# Fitting a nanobody to a mixed polar and nonpolar site

A surface that mixes charges, nonpolar patches and exposed backbone poses a chemical problem: a binder must repay the water it displaces with well-placed hydrogen bonds, ion pairs and packing. Here that surface belonged to an unannotated protein from an Actinomycetes bacterium.

Target sequence: MEPLRWALMEASSLNIHQVSFTSSLANTAIDAAERELHVRYGPFAELPGLEASTFEPPTGVFLVATNSLGVVGGVGVRGITPHIGEVKRLWVHDEARRQGVASSLMSAVEEASCDLGFSMLVLETGPLQPEAVSLYHSLGFDQVDELPVSVSTHHEAIRFTKQIRA

Starting nanobody: QVQLVESGGGSAQPGGSLRLSCAVSGSISDIVAMGWFRQAPGKQRELVARIKSRSGTINYADSVKGRFTISRDNGWNTVYLQSNSLKPEDSAVYYCNVMELGSHIPDFYDYWGQGTQVTVSS

In silico complex, binder last:
Amino acid sequence: MEPLRWALMEASSLNIHQVSFTSSLANTAIDAAERELHVRYGPFAELPGLEASTFEPPTGVFLVATNSLGVVGGVGVRGITPHIGEVKRLWVHDEARRQGVASSLMSAVEEASCDLGFSMLVLETGPLQPEAVSLYHSLGFDQVDELPVSVSTHHEAIRFTKQIRA
Amino acid sequence: QVQLVESGGGSAQPGGSLRLSCAVSGSISDIVAMGWFRQAPGKQRELVARIKSRSGTINYADSVKGRFTISRDNGWNTVYLQSNSLKPEDSAVYYCNVMELGSHIPDFYDYWGQGTQVTVSS
């Protein structure tokens, strides 16, 4: 276990931090994501408001990824039931794309979700997000017709689940 | 699972008022905005009024500014449109809209109600 843990921490030059959603590092990630939205979709694009406790232990978690250039991504999980977590706010900086950041964030949040006692992760994505769909398949998520819990039922959503405990 | 149900439409005389309500049943995990759109026969659906969840910013179409007021309850379970000084050109089907952020950025979804008819006589 030690050699593999060392390799994951060093091989990517990527650091993943579990942080409070209200921390300065989390705010930096959120602000960077919102700046990208404004550039891509105009001045009216905006991330939604959330209660700070949504991504806090014991019912949630928030992670931020950094490299030598700064903040490059983030992801959260919020508990839907004591055993099911929903992935939210996955974001990777445009200049850090195709460098394994999303895979690293998802692997890390899966591990953190297990530590919180979740046995399943769920998520939804739109059909016009082929890179996201491909990523979730490559990470072992199963596409399903319906999620086992109450989340959005938008008719065009592509739904994924993953068991994260034996 | 999520349903948006509009009410409060109907007929009005020019200069009259109607109050539209939209009830959201179910849970939407990450609301970006709630609002009202309308569509008259032969026209495209257009924004009437919208409230953003984070900033609280309200946007009105120029054609309704000063006459219509959007509001919502504290829990985002109901959004309202107070429509005053109604004109014949306000006649349309009014749709409630909720915009949600999906699991990653920038994956956005729209939910639509079935619509409620507003008819202002000429």

All structures and binding effects were computed, not measured. Numbering is sequential along each chain. Mutated positions belong to the nanobody, and their contact partners to the target. Each mutant was built on, and compared with, the best design so far, called the incumbent.

## 1. Ile31 to Asn, Leu101 to Phe

Ile31 in CDR1 grazed target Pro48 and Gly49, while Leu101 in CDR3 packed against Pro48 and Arg89. The predicted outcome was a loss of binding. No reliable pose emerged, leaving the cause unclear.

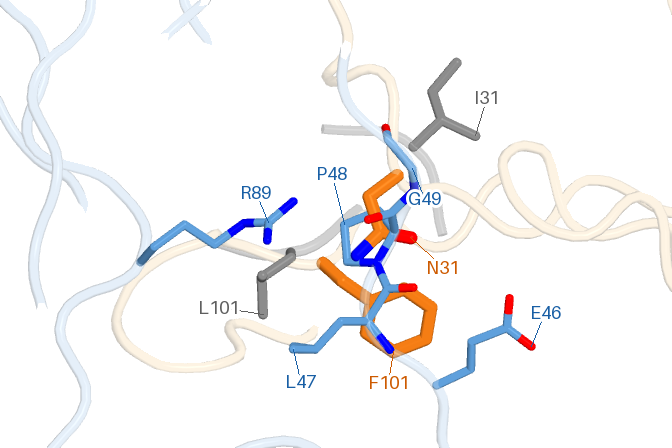
Leu101 to Phe and Ile31 to Asn overlaid on the earlier pose, with old side chains gray, new ones orange, and target residues, including Pro48 and Arg89, blue. Each close-up shows one of several predicted models, with close polar atoms joined by dashes; the text counts only contacts that most of the models share.

## 2. Ile31 to Asn, Ser103 to Tyr

Ile31 made only glancing contact, but Ser103 in CDR3 hydrogen-bonded to the backbone of target Val87, Arg89, Leu90 and Glu124. Computed binding decreased. The pose was again uncertain; tyrosine may have been too large for serine's niche.

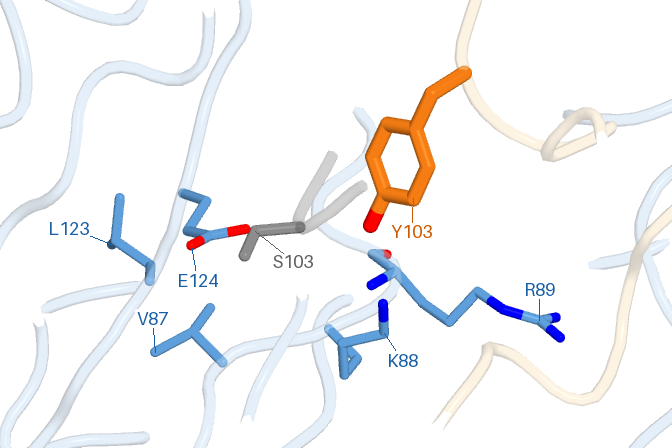
Ser103 to Tyr overlaid on the earlier pose, near target Val87 and Glu124.

## 3. Ser27 to Lys, Leu101 to Glu

Ser27 in CDR1 had no steady partner, and Leu101 lay beside target Lys88 and Arg89. This mutant was predicted to associate more readily and became the incumbent. Glu101 kept leucine's contacts and added salt bridges to both basic residues. Lys27 remained unengaged, so charge pairing at 101 was the likelier cause.

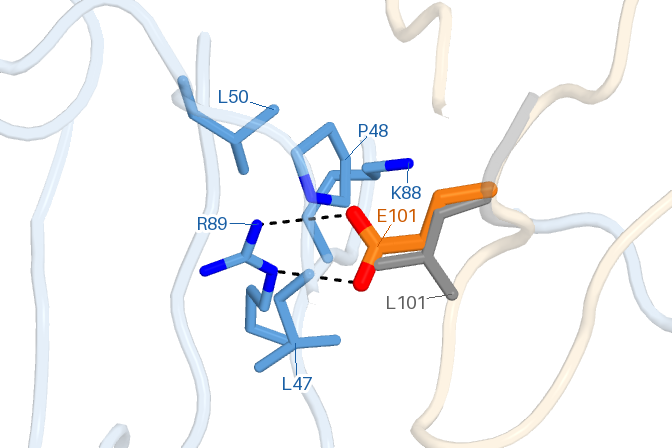
Leu101 to Glu beside target Lys88 and Arg89.

## 4. Ile31 to Val, His104 to Glu, Asp107 to Val, Tyr109 to Phe

Ile31 brushed target Pro48. In CDR3, His104 hydrogen-bonded to Gln129, while Asp107 and Tyr109 bonded to Thr125. Modelled engagement improved, and all four mutations were kept.

Glu104 hydrogen-bonded to Thr125 and Tyr136, whose hydroxyls suit a carboxylate. Val107 packed against Thr125 and Gln129, Phe109 against Glu124, Thr125, His154 and Ala157, and Val31 changed little. No single mutation could be credited.

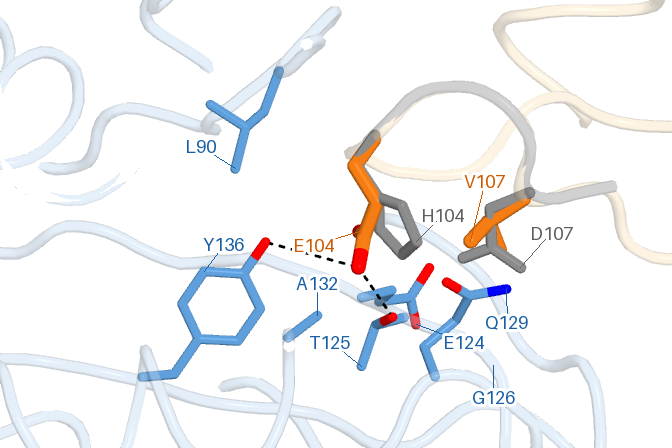
His104 to Glu and Asp107 to Val near target Thr125, Gln129 and Tyr136.

## 5. Lys52 to Arg, Phe109 to Tyr

Lys52 in CDR2 touched target Phe44 and Glu46; Phe109 lay against Glu124, Thr125, His154 and Ala157. The predicted change in binding was a decrease. Arg52 kept lysine's contacts. Tyr109 regained its bond to the Thr125 backbone but lost packing on Glu124 and Thr125, possibly a poor exchange.

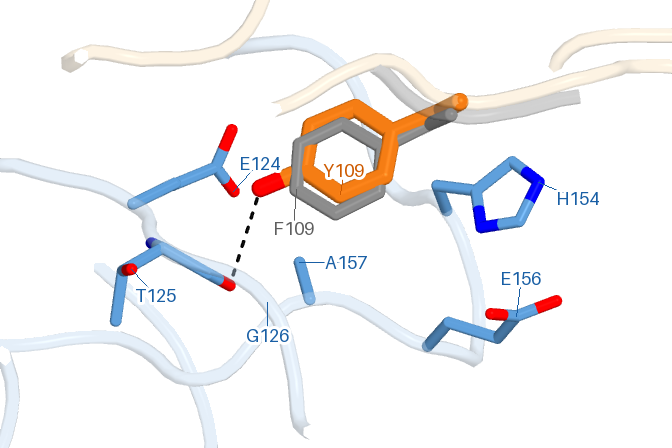
Phe109 to Tyr near target Glu124, Thr125 and His154.

## 6. Arg54 to Glu, Ile105 to Leu

Arg54 in CDR2 paired with target Glu34, and Ile105 in CDR3 nestled among Ala33, Leu37, Leu47, Arg89 and Trp91. The mutant was expected to associate less readily. Charge reversal removed the salt bridge, and the differently branched leucine lost Ala33, Leu37 and Trp91. Either could have mattered.

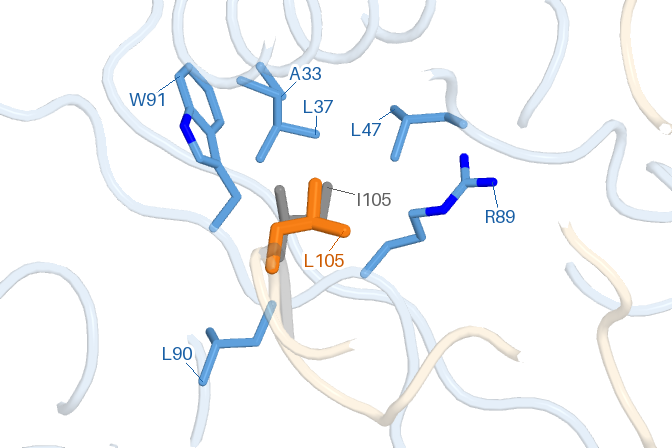
Ile105 to Leu among target Ala33, Leu37 and Trp91.

## 7. Ser53 to Thr, Phe109 to Trp

Ser53 in CDR2 skimmed target Glu46 and Pro48, while Phe109 packed between Thr125 and His154. The computed outcome was a large loss. Thr53 stayed peripheral, and Trp109 lost Thr125. The larger ring may have fitted poorly, though the contacts hardly explained so steep a fall.

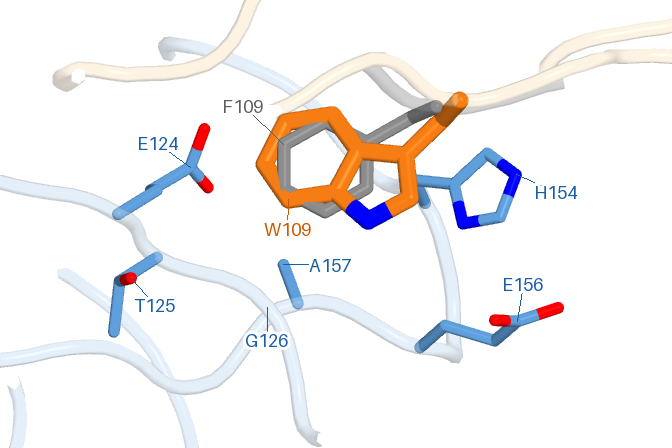
Phe109 to Trp near target Thr125, His154 and Ala157.

## 8. Pro106 to Gly, Phe108 to Val

These CDR3 residues rested on a target helix, Pro106 against Arg40 and Tyr41, and Phe108 against Leu37. Predicted binding increased, making this the incumbent. Gly106 only grazed Leu37 and Val108 had no steady partner, so contacts did not explain the gain. Smaller residues perhaps relieved loop strain.

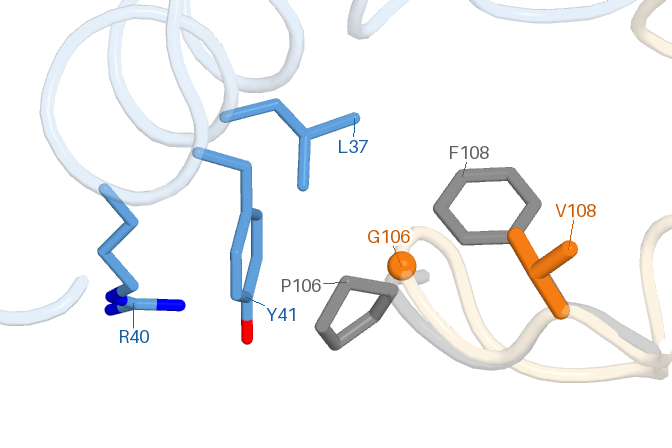
Pro106 to Gly and Phe108 to Val beside target Leu37, Arg40 and Tyr41.

## 9. Asp30 to Trp, Lys52 to His

Asp30 in CDR1 formed salt bridges with target Arg78 and Lys88, despite nearby Glu86, and Lys52 paired with Glu46. The mutant was modelled as associating less readily. Trp30 packed broadly, including against Leu50 and Phe55, while His52 only brushed Arg40. Packing apparently failed to replace the ion pairs.

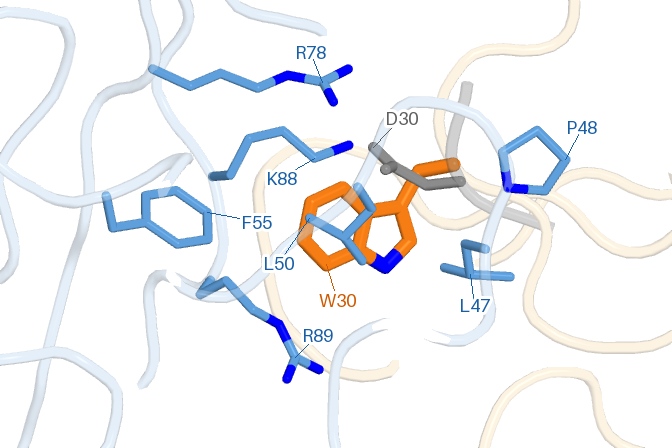
Asp30 to Trp near target Phe55, Arg78 and Lys88.

## 10. Asp30 to Trp, Ser55 to Asn

Asp30 held the same salt bridges, and Ser55 in CDR2 hydrogen-bonded to target Glu46. Predicted engagement weakened. Trp30 again traded charge pairing for packing, Asn55 found no steady partner, and binder Glu101 lost its bridge to Lys88. Those polar losses were the probable cause.

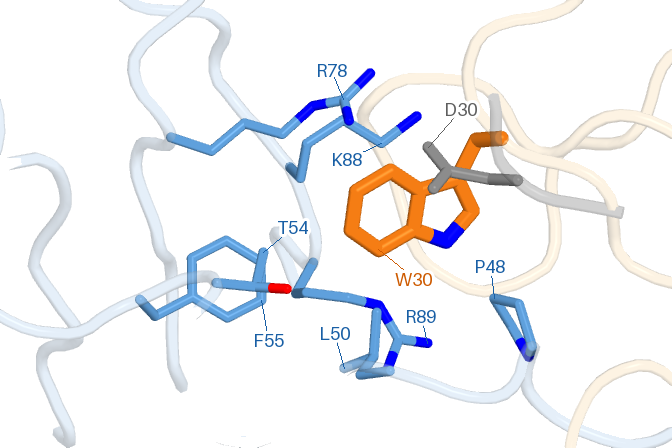
Asp30 to Trp near target Leu50, Thr54 and Arg78.

## 11. Lys52 to Tyr, Ser55 to His, Ser103 to Tyr, Tyr111 to Val

Lys52 and Ser55 held target Glu46, Ser103 bonded to the target backbone, and Tyr111 in CDR3 engaged Ser152 and His154. Computed binding decreased sharply. Without a credible pose, the four effects could not be separated.

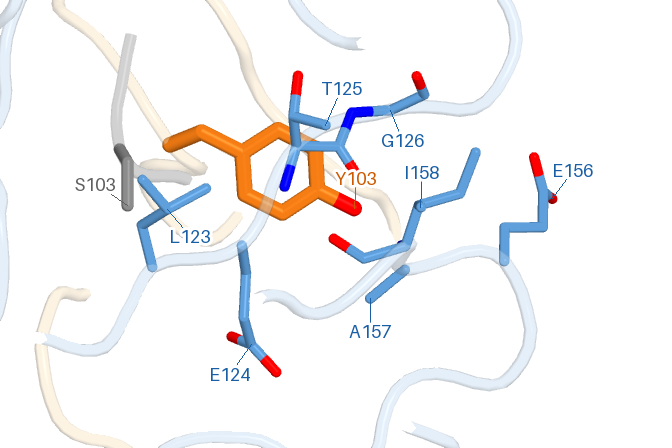
Ser103 to Tyr overlaid on the earlier pose, near target Leu123 and Glu124.

## 12. Arg50 to Gln, Ser103 to Tyr

Arg50 in CDR2 leaned on target Phe44; Ser103 had its backbone bonds and touched Leu123. This mutant was predicted to associate far less readily. Like every Tyr103 mutant, it lacked a dependable pose, suggesting crowding, although that mutation was never tested alone.

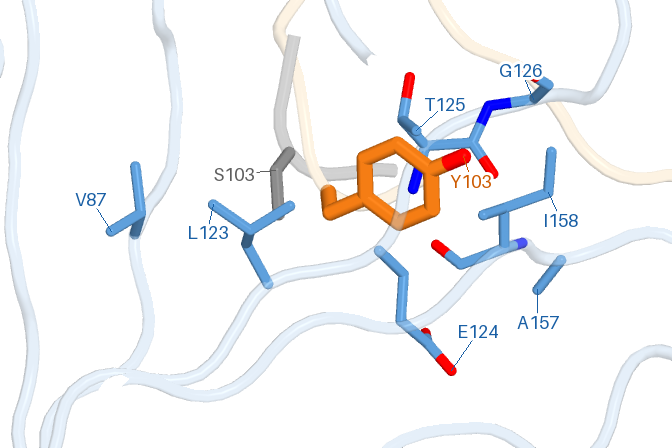
Ser103 to Tyr overlaid on the earlier pose, near target Val87 and Leu123.

## 13. Ser55 to Thr, Glu101 to Leu, Glu104 to Gly, Val107 to Asp

Ser55 bonded to target Glu46, Glu101 to Lys88 and Arg89, and Glu104 to Thr125 and Tyr136; Val107 packed against Thr125 and Gln129. The modelled outcome was a large loss. Thr55 retained Glu46 and Asp107 bonded to Thr125, but the salt bridges at 101 and hydrogen bonds at 104 vanished. Removing both glutamates probably dominated.

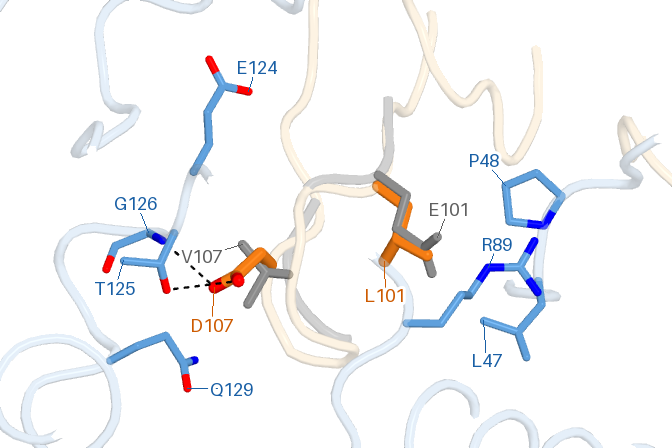
Glu101 to Leu and Val107 to Asp near target Arg89, Thr125 and Gln129.

## 14. Gly106 to His, Phe109 to Ser

Gly106 skimmed target Leu37, and Phe109 covered Thr125, Gly126, His154 and Ala157. Predicted binding fell steeply. No pose was trustworthy, but added bulk at 106 or the missing ring at 109 could have been responsible.

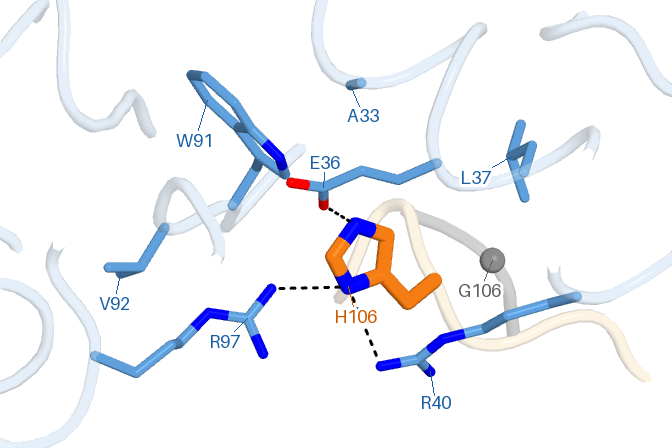
Gly106 to His near target Leu37 and Arg40.

## 15. Arg50 to Trp, Ser55 to Lys

Arg50 packed against target Phe44, and Ser55 bonded to Glu46. The mutant was expected to associate about as readily as the incumbent, which was retained. Trp50 made little contact, while Lys55 exchanged Glu46 for a salt bridge with Glu34. Gains and losses may have cancelled.

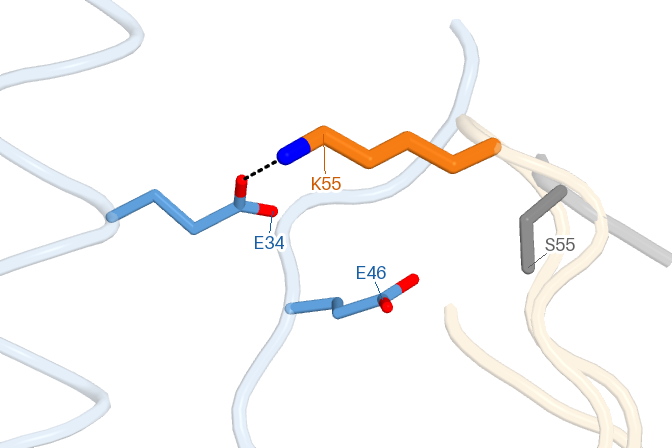
Ser55 to Lys near target Glu34 and Glu46.

## 16. Val32 to Gly, Ser55 to Ala

Val32 in CDR1 packed against target Pro48, while Ser55 held Glu46. Computed engagement suffered a large loss. Gly32 scarcely reached Pro48, Ala55 had no steady partner, and binder Arg54 lost Glu34. Trimming both side chains may have loosened the two loops.

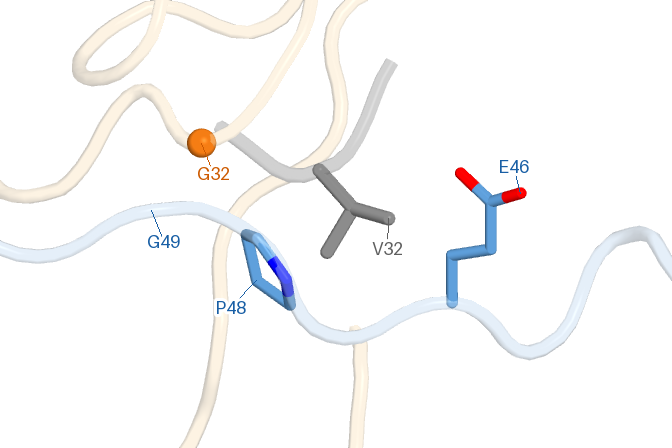
Val32 to Gly beside target Pro48 and Gly49.

## 17. Ala33 to Val, Ser55 to Thr

Ala33 in CDR1 had no steady contact, and Ser55 bonded to target Glu46. Predicted binding increased, and both mutations were kept. The pose shifted: Val33 packed against Pro48, Thr55 moved to Gly49, and binder Lys27 and Ser29 made backbone bonds to Thr153 and Val151, respectively. This reseating probably outweighed the lost bridge from binder Asp30 to Lys88.

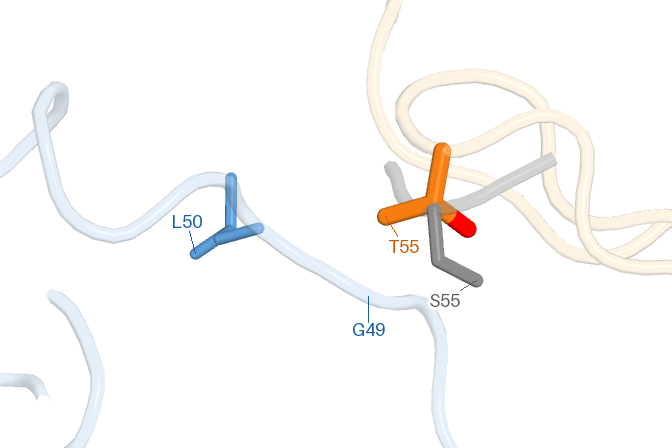
Ser55 to Thr near target Gly49 and Leu50, with the old binder overlaid on the new pose.

## 18. Ser29 to Gly, Tyr111 to Asp

Ser29 in CDR1 hydrogen-bonded to target Val151, and Tyr111 packed against His154. The mutant was predicted to associate far less readily. Asp111 bonded to His154 without packing, Gly29 released Val151, and the pose shifted, parting binder Val33 from Pro48. The original residues may have braced the previous arrangement.

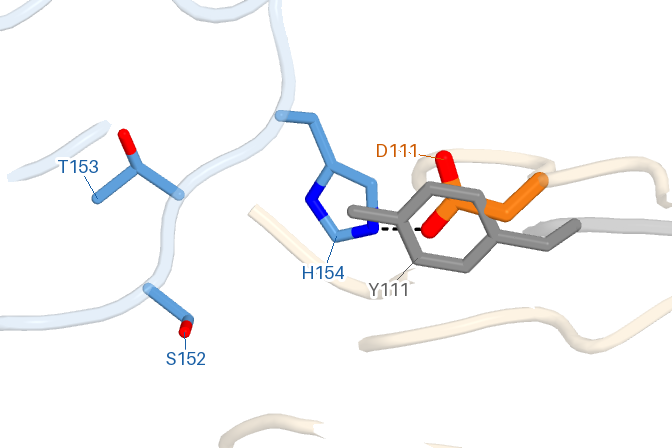
Tyr111 to Asp near target Ser152 and His154.

## What the predictions favored

The best design was mutant 17, with a confidently modelled interface and far better predicted binding than the start.

Final nanobody: QVQLVESGGGSAQPGGSLRLSCAVSGKISDVVVMGWFRQAPGKQRELVARIKSRTGTINYADSVKGRFTISRDNGWNTVYLQSNSLKPEDSAVYYCNVMEEGSEIGVVFDYWGQGTQVTVSS

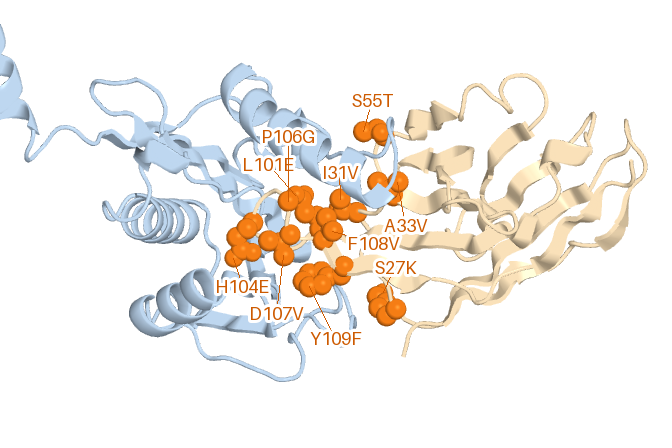
The final complex, with the target pale blue, the binder pale orange, and side chains differing from the start as orange spheres.

CDR3 carried the core of the interface. The predictions favored glutamate at binder position 101 beside target Arg89, a small serine at 103 against exposed backbone, and glutamate at 104 facing Thr125 and Tyr136. Nonpolar packing came from isoleucine at 105 against Trp91, phenylalanine at 109 against Ala157, and tyrosine at 111 against His154. Small residues suited positions 106 to 108.

Around this core, the models favored binder Ser29 on target Val151, Asp30 paired with Arg78, Val33 on Pro48, and basic Lys52 and Arg54 facing Glu46 and Glu51. Position 55 accepted threonine or lysine.

Changes to avoid, each judged only alongside other mutations, included bulk at 30 or 103, replacing Phe109, removing paired charges, and trimming 29 or 32 to glycine.